Mutational analysis of a nanobody designed against a Pseudomonas LysR substrate-binding domain-containing protein

Target sequence: MLHSSEQNPSLDALRKDIADIVILPATVVGEHYLEHHQWSDHYVLVAARNEQAAQRSFVERVQNARYVAWRHPGIERLHQQLAAAQVRLVHRGELSCLETLLDLVAKRHCISILPSALLSAHAGDVQQIALPLPVTRQISIVARPTSLLSNAANAVIQALKKPPCLPVQRY

Starting nanobody, numbered sequentially along the chain: EVQLVESGGGQVETGGSLRLSCQASGSYSSIQFMAWFRQRPGKEREFVATIEVLDGAATYGSSVKGRFTISRDNAKSTVYLQMNSLKPEDTAVYYCYASSPRSISWGQGTQVTVSS

In silico complex, binder last:
């Protein structure tokens, strides 16, 4: 399987002064920026909505489906934690485009494991299934130090810190 | 949201047994897994055992397999960890964990100390 490290275009935008504030996983934040705030986001198994099956165990779902990983920062940690808990997946590949991956899941071509915050109640034909272990990632508001930001940028950061006003997933 | 309360921790001699309990309150019907994790002094938190609420299927960490048994009583919204043949290496804070599609929850932890 051929794959490359995902570029972090959000940090590039901050470096090039295109953006004042970016929201990204904390594992990719460099030393020249400050993390102004963090949330926790947990991972879930994502499968096509199955309106005919009442309930299936987690093991039945993962052993009977092809797994396609979402290529993102944190993928190695995710797979290490799953392996440590003896979660056996039938790996078939990776995709970096989340929308394409969700479409494949909805069309019953594969299952995946994705951060819950990236999935909306309107994701159509997908369902979320809990994992047997806590796998989480931290999502950070990253910007230059407060003294280097405009009042408007600082006000946006303060507004983003209010629970449950954490970032809303788009369709 | 689910709140988890652990009990049953304490001190025990090597070779002894303890039974931990974790009672869930709130939206128990949405919980798909309950589990135990532990954090030994100076170590990262590690997986101990998990049980699927629906069918009772259990999985164990390699260091406790054969000595520990996880079980559940859905009528009491409670999960148990029976710990037998305890060793000094089992000394840790034991945390209860619950997961549903929308959220995860942790207990406050209970101390288990195994003396020589």
């Amino acid at each position: 399987m051929l794959h490359s490290s995902e570029q972090n275009p959000s940090l590039d935008a901050l470096r090039k002064d295109i953006a004042d504030i970016v929201i990204l996983p904390a594992t990719v934040v460099g030393e020249h920026y400050l993390e102004h705030h963090q949330w926790s986001d947990h991972y879930v198994l994502v499968a096509a909505r199955n309106e005919q099956a009442a309930q299936r165990s987690f093991v039945e779902r993962v052993q009977n489906a092809r797994y396609v990983a979402w290529r993102h920062p944190g993928i190695e940690r995710l797979h290490q934690q799953l392996a440590a808990a003896q979660v056996r997946l039938v790996h078939r590949g990776e995709l970096s485009c989340l929308e394409t991956l969700l479409d494949l899941v909805a069309k019953r071509h594969c299952i995946s494991i994705l951060p819950s915050a990236l999935l909306s109640a309107h994701a159509g034909d997908v369902q979320q299934i809990a994992l047997p272990l806590p796998v989480t990632r931290q999502i950070s508001i990253v910007a230059r130090p407060t003294s280097l930001l405009s009042n408007a940028a600082n006000a946006v950061i303060q507004a983003l810190k209010k629970p449950p006003c954490l970032p809303v997933q788009r369709y | 949201e689910v709140q988890l309360v652990e009990s049953g921790g304490g001190q025990v001699e090597t070779g002894g047994s303890l039974r931990l309990s974790c009672q869930a309150s709130g939206s128990y019907s949405s919980i798909q897994f309950m589990a135990w994790f532990r954090q030994r002094p100076g170590k990262e938190r590690e997986f101990v055992a998990t049980i699927e609420v629906l069918d009772g299927a259990a999985t164990y960490g390699s260091s406790v397999k054969g000595r520990f048994t996880i079980s559940r009583d859905n009528a009491k919204s409670t999960v148990y960890l029976q710990m037998n043949s305890l060793k000094p290496e089992d000394t840790a804070v034991y945390y209860c964990y619950a997961s549903s599609p929308r959220s995860i929850s942790w207990g406050q932890g209970t101390q288990v100390t195994v003396s020589s």

All structures and effects reported here were computed by prediction, and none was measured.

1. R102K, in CDR3 of the nanobody, left predicted affinity essentially unchanged. Arg102 had only grazed target His42 and Gln128, and lysine made similarly faint contact with His42 and Arg170. The exchange kept a long, positive side chain at a peripheral site. The starting design remained the template.

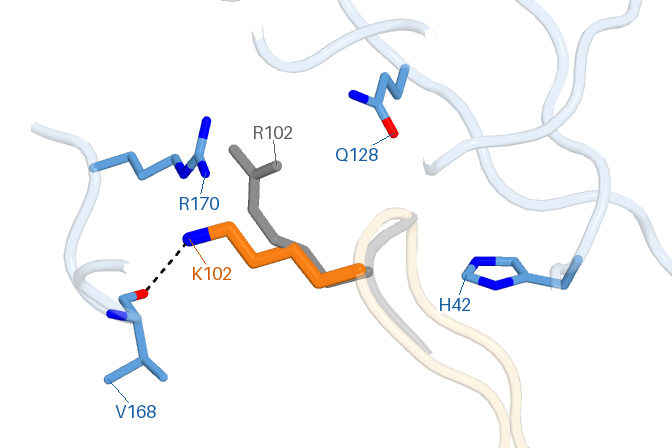
R102K near target His42, Gln128, Val168 and Arg170, with the old side chain gray, the new one orange and target residues blue. The close-ups each come from a single predicted structure, whose polar contacts are dashed; only those that persist from model to model count as bonds in the text.

2. The variant combining E52S in CDR2 with Y97R and S103T in CDR3 ranked worse and was dropped. Glu52 had rested against target Ser57 and Phe58, hydrogen bonding to the Phe58 backbone. Tyr97 had lain against Leu133 and Pro134, bonding to the Leu133 backbone, while Ser103 only brushed His42. The variant could not be placed reliably. Shortening Glu52 or bringing a charge to a nonpolar loop could each have been responsible.

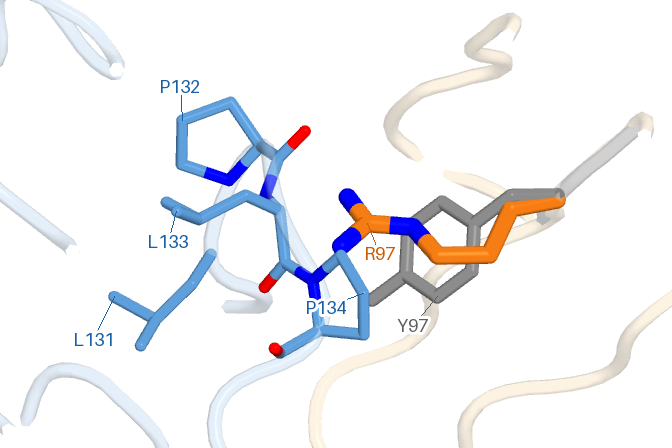
Y97R, overlaid on the template's pose, with target Leu131, Pro132, Leu133 and Pro134.

3. P101K, in CDR3, gave a predicted loss and was discarded. Pro101 had formed a backbone hydrogen bond to target His42 and sat against Gln128, both strand residues. With lysine, the binding mode became uncertain, suggesting that a long, flexible, charged side chain suits this site less well than a compact, nonpolar one.

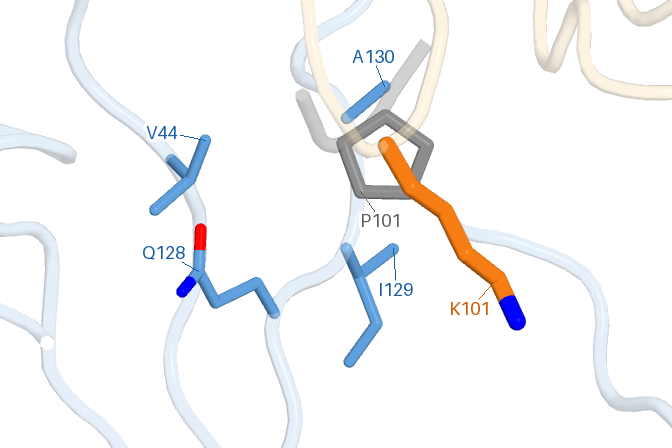
P101K, overlaid on the template's pose, with target Val44, Gln128, Ile129 and Ala130.

4. Y97H, in CDR3, ranked better and became the template. Histidine retained contact with target Pro134 but gave up the tyrosine's packing and hydrogen bond at Leu133. These contacts do not explain the gain, although they imply that the bond was dispensable and that a smaller aromatic ring could serve beside the proline.

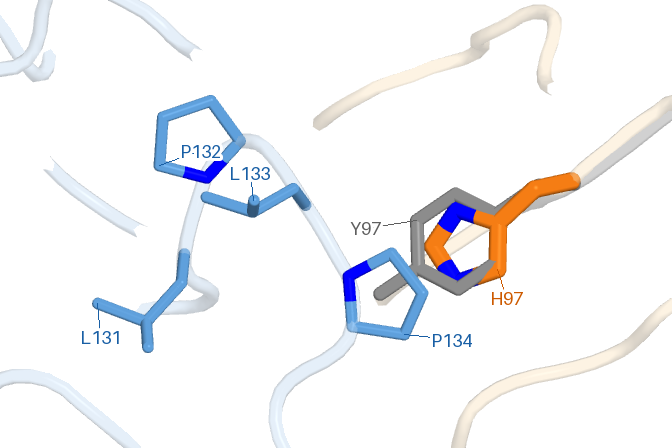
Y97H beside target Leu131, Pro132, Leu133 and Pro134.

5. With F33D, in CDR1, predicted affinity was much lower, and the template was kept. Phe33 had nestled among target Phe58, Ala130, Leu131 and Pro132, bridging a helix and a loop. No dependable complex emerged with aspartate, probably because a short carboxylate cannot cover this hydrophobic patch and is costly to remove from water.

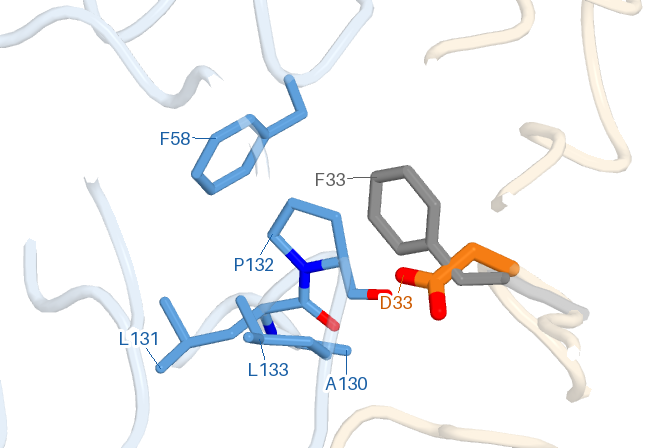
F33D, overlaid on the template's pose, with target Phe58 and Ala130 to Leu133.

6. I104V, in CDR3, was expected to hurt and was not retained. Ile104 had leaned on target His42, whereas the valine variant had no well-defined placement. Both residues are branched and hydrophobic, so the extra reach of isoleucine appeared to matter.

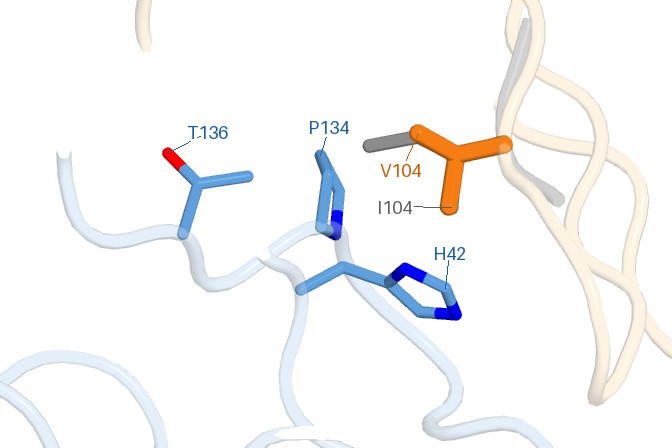
I104V near target His42, Pro134 and Thr136.

7. Together, L54T in CDR2 and P101D and R102V in CDR3 produced a large predicted loss, leaving the template unchanged. Leu54 had scarcely reached target Gln55, Pro101 had engaged His42 and Gln128, and Arg102 now lay against Tyr171. The variant's orientation was unresolved. A charge at position 101 was a plausible cause, given the lysine result, but was not tested apart from the other mutations.

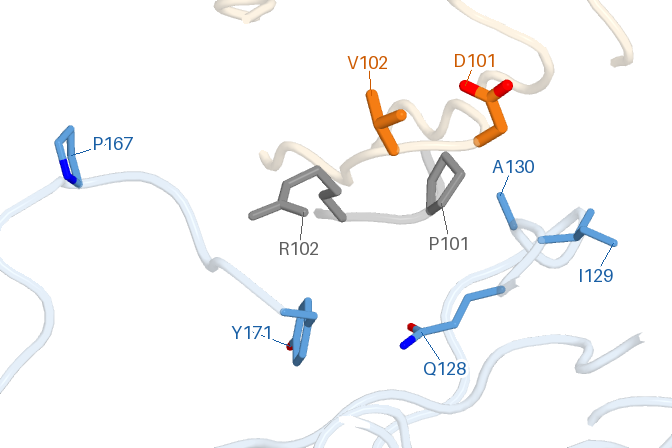
P101D and R102V with target Gln128, Ile129, Ala130, Pro167 and Tyr171.

8. Q32V, in CDR1, ranked far worse and was set aside. Gln32 had rested on target Ala130 and hydrogen bonded to its backbone. Valine is shorter and has no amide with which to satisfy an exposed loop backbone, which may be why the variant could not be positioned with confidence.

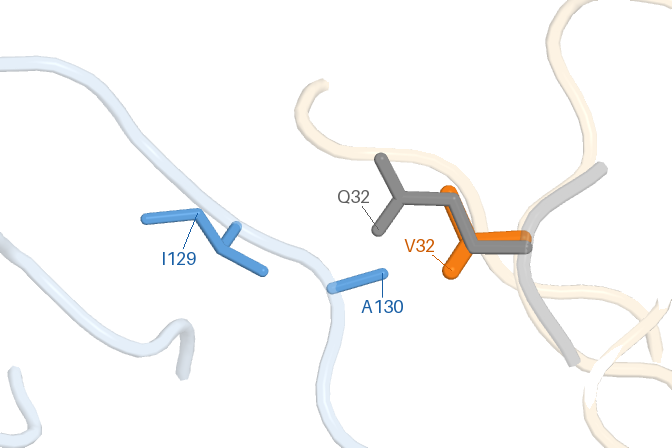
Q32V beside target Ile129 and Ala130.

9. Combining Q32I in CDR1, L54Y in CDR2 and H97I in CDR3 made predicted affinity far lower, and none was kept. The mutations removed the amide that bonded to target Ala130, enlarged a residue at the fringe of Gln55, and took away the ring against Pro134. No reliable arrangement was found. The result was consistent with that of Q32V, although the other substitutions may have contributed.

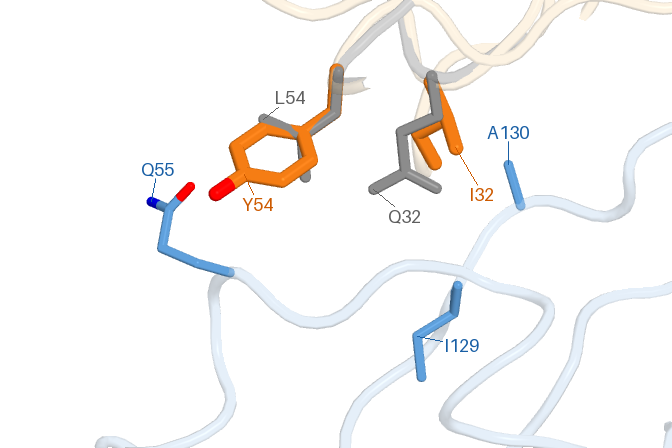
Q32I and L54Y, overlaid on the template's pose, with target Gln55, Ile129 and Ala130.

10. D55T, in CDR2, gave a predicted gain and was carried forward. The nanobody's Asp55 had made only glancing contact with target Ser57, whereas threonine settled against it. A neutral side chain bearing a methyl group probably approached this loop more readily than a strongly hydrated carboxylate.

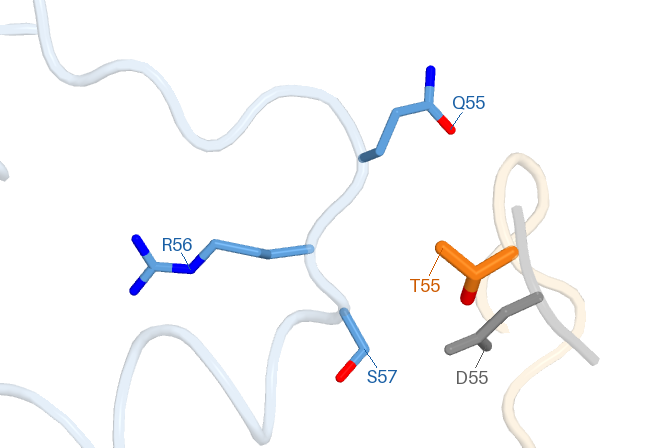
D55T beside target Gln55, Arg56 and Ser57.

11. The variant with T50Y in CDR2 and H97F and P101V in CDR3 ranked better and replaced the template. Tyr50 stayed against target Pro132, although the threonine's hydrogen bond to that backbone was lost. Phe97 extended the histidine's contact from Pro134 to Pro132 and Leu133. Val101 preserved the backbone bond to His42 and the contact with Gln128 while also reaching Ile129, and the nanobody's unchanged Ile104 now met Pro134. Broader nonpolar packing probably underlay the gain, since aromatic rings lie well against prolines, but no single mutation could be credited.

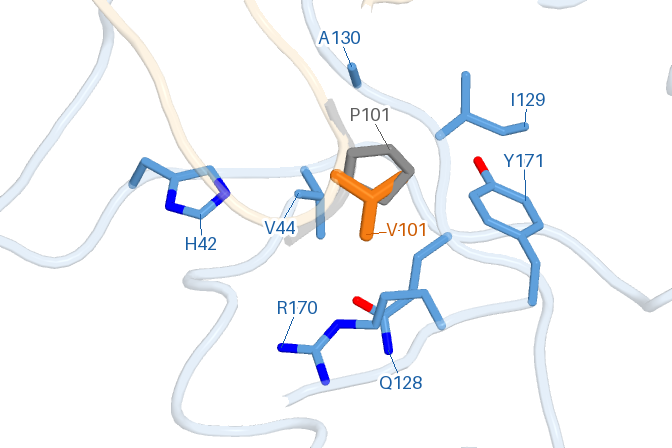
P101V among target His42, Val44, Gln128, Ile129, Ala130, Arg170 and Tyr171.

12. F33A in CDR1, Y50N in CDR2 and S100H in CDR3 were jointly expected to hurt severely and were dropped. Phe33 had covered the patch formed by target Phe58 and Ala130 to Pro132, Tyr50 had adjoined Pro132, and Ser100 had only skimmed His42 and Ala130. The variant lacked a convincing binding mode. Stripping both rings from around Pro132 was the likeliest explanation, though the bulkier histidine could not be excluded.

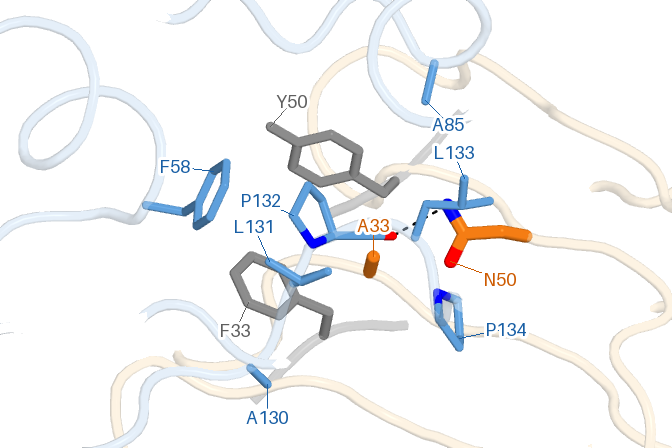
F33A and Y50N with target Phe58, Ala85 and Ala130 to Pro134.

13. Y50K, in CDR2, ranked far worse, so tyrosine was retained. Its contact with target Pro132 gave way to an uncertain placement of the whole nanobody. Because threonine had been accommodated here earlier, the loss more likely reflected a long, charged side chain in nonpolar surroundings than a strict need for a ring.

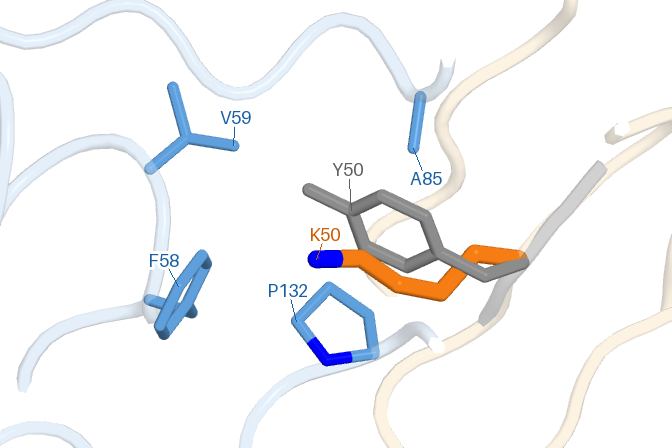
Y50K, overlaid on the template's pose, with target Phe58, Val59, Ala85 and Pro132.

14. T59N in CDR2, with F97I and S103H in CDR3, brought a large predicted loss and was not adopted. Asn59 replaced the threonine's packing on target Gln86 with a hydrogen bond to its backbone, and His103, like serine, hardly engaged His42. Ile97 held no consistent contact where phenylalanine had spanned Pro132, Leu133 and Pro134. This pointed to the missing ring as the main cause, although that mutation was not isolated.

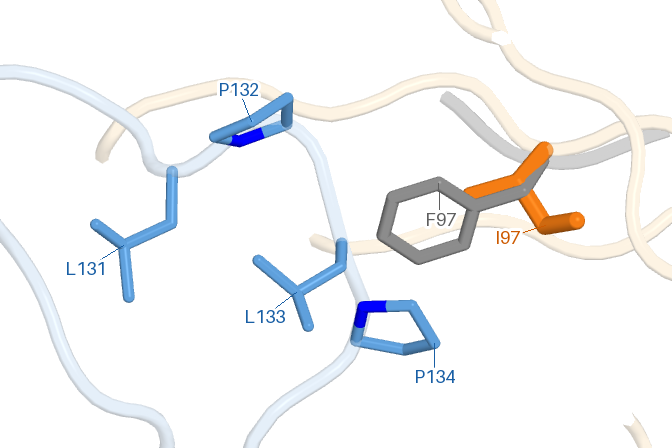
F97I beside target Leu131, Pro132, Leu133 and Pro134.

15. S103T, in CDR3, ranked about level with the template, which stayed in place. Both side chains merely brushed target His42, so the added methyl group apparently found nothing to cover. This also suggested that S103T had not driven the loss in variant 2, though that template was different.

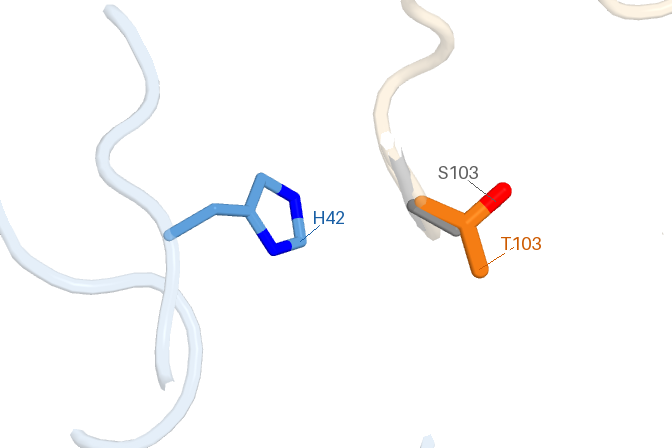
S103T near target His42.

16. With A57V and T59I in CDR2 and R102S in CDR3, predicted affinity was higher, and all three were kept. The nanobody's Val57 pressed against target Ser57, which alanine had barely reached. Its Ile59 maintained contact with target Gln86 and added the helical Val59. Ser102 gave up the arginine's contact with target Val168 and only grazed His42. The larger hydrophobic side chains in CDR2 plausibly supplied the gain, but the individual effects were not separated.

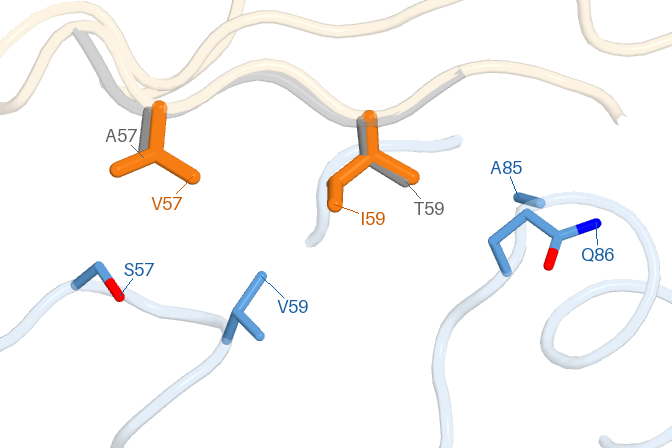
T59I and A57V with target Ser57, Val59, Ala85 and Gln86.

Variant 16 was the best design overall. It carried T50Y, D55T, A57V, T59I, Y97F, P101V and R102S, ranked far better than the starting nanobody and had a confidently predicted interface.

Final sequence: EVQLVESGGGQVETGGSLRLSCQASGSYSSIQFMAWFRQRPGKEREFVAYIEVLTGVAIYGSSVKGRFTISRDNAKSTVYLQMNSLKPEDTAVYYCFASSVSSISWGQGTQVTVSS

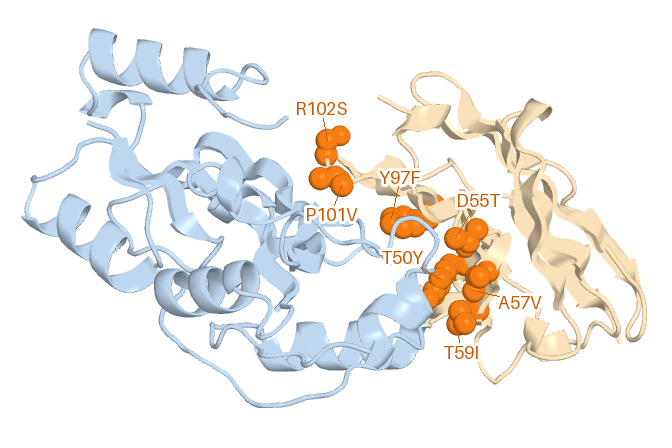
The final complex, with the target pale blue, the nanobody pale orange and side chains that differ from the start shown as orange spheres.

For this target, the predictions favored nonpolar coverage of the loop from Ala130 to Pro134 and the neighboring Phe58. In the nanobody, this meant phenylalanine at 33, an aromatic ring at 97, an uncharged residue such as tyrosine at 50, and isoleucine rather than valine at 104. Framework Phe37 and Trp106 also met this loop, and Phe47 met target Ala84 and Ala85, although none of the three was varied.

Hydrogen bonds to the target's backbone complemented the packing, from nanobody Gln32 to Ala130, Glu52 to Phe58 and Ser99 to Leu131. Of these residues, only Gln32 was tested alone, and its polar side chain was strongly preferred to valine. Position 101 was best served by a compact, nonpolar residue that kept its backbone bond to target His42. In CDR2, the predictions favored neutral, branched side chains at 55, 57 and 59, facing target Ser57, Val59 and Gln86, while CDR3 positions 102 and 103 tolerated conservative changes. They disfavored charges at nanobody positions 33, 50 and 101, loss of the amide at 32 and, on the evidence of combined mutations only, loss of the ring at 97.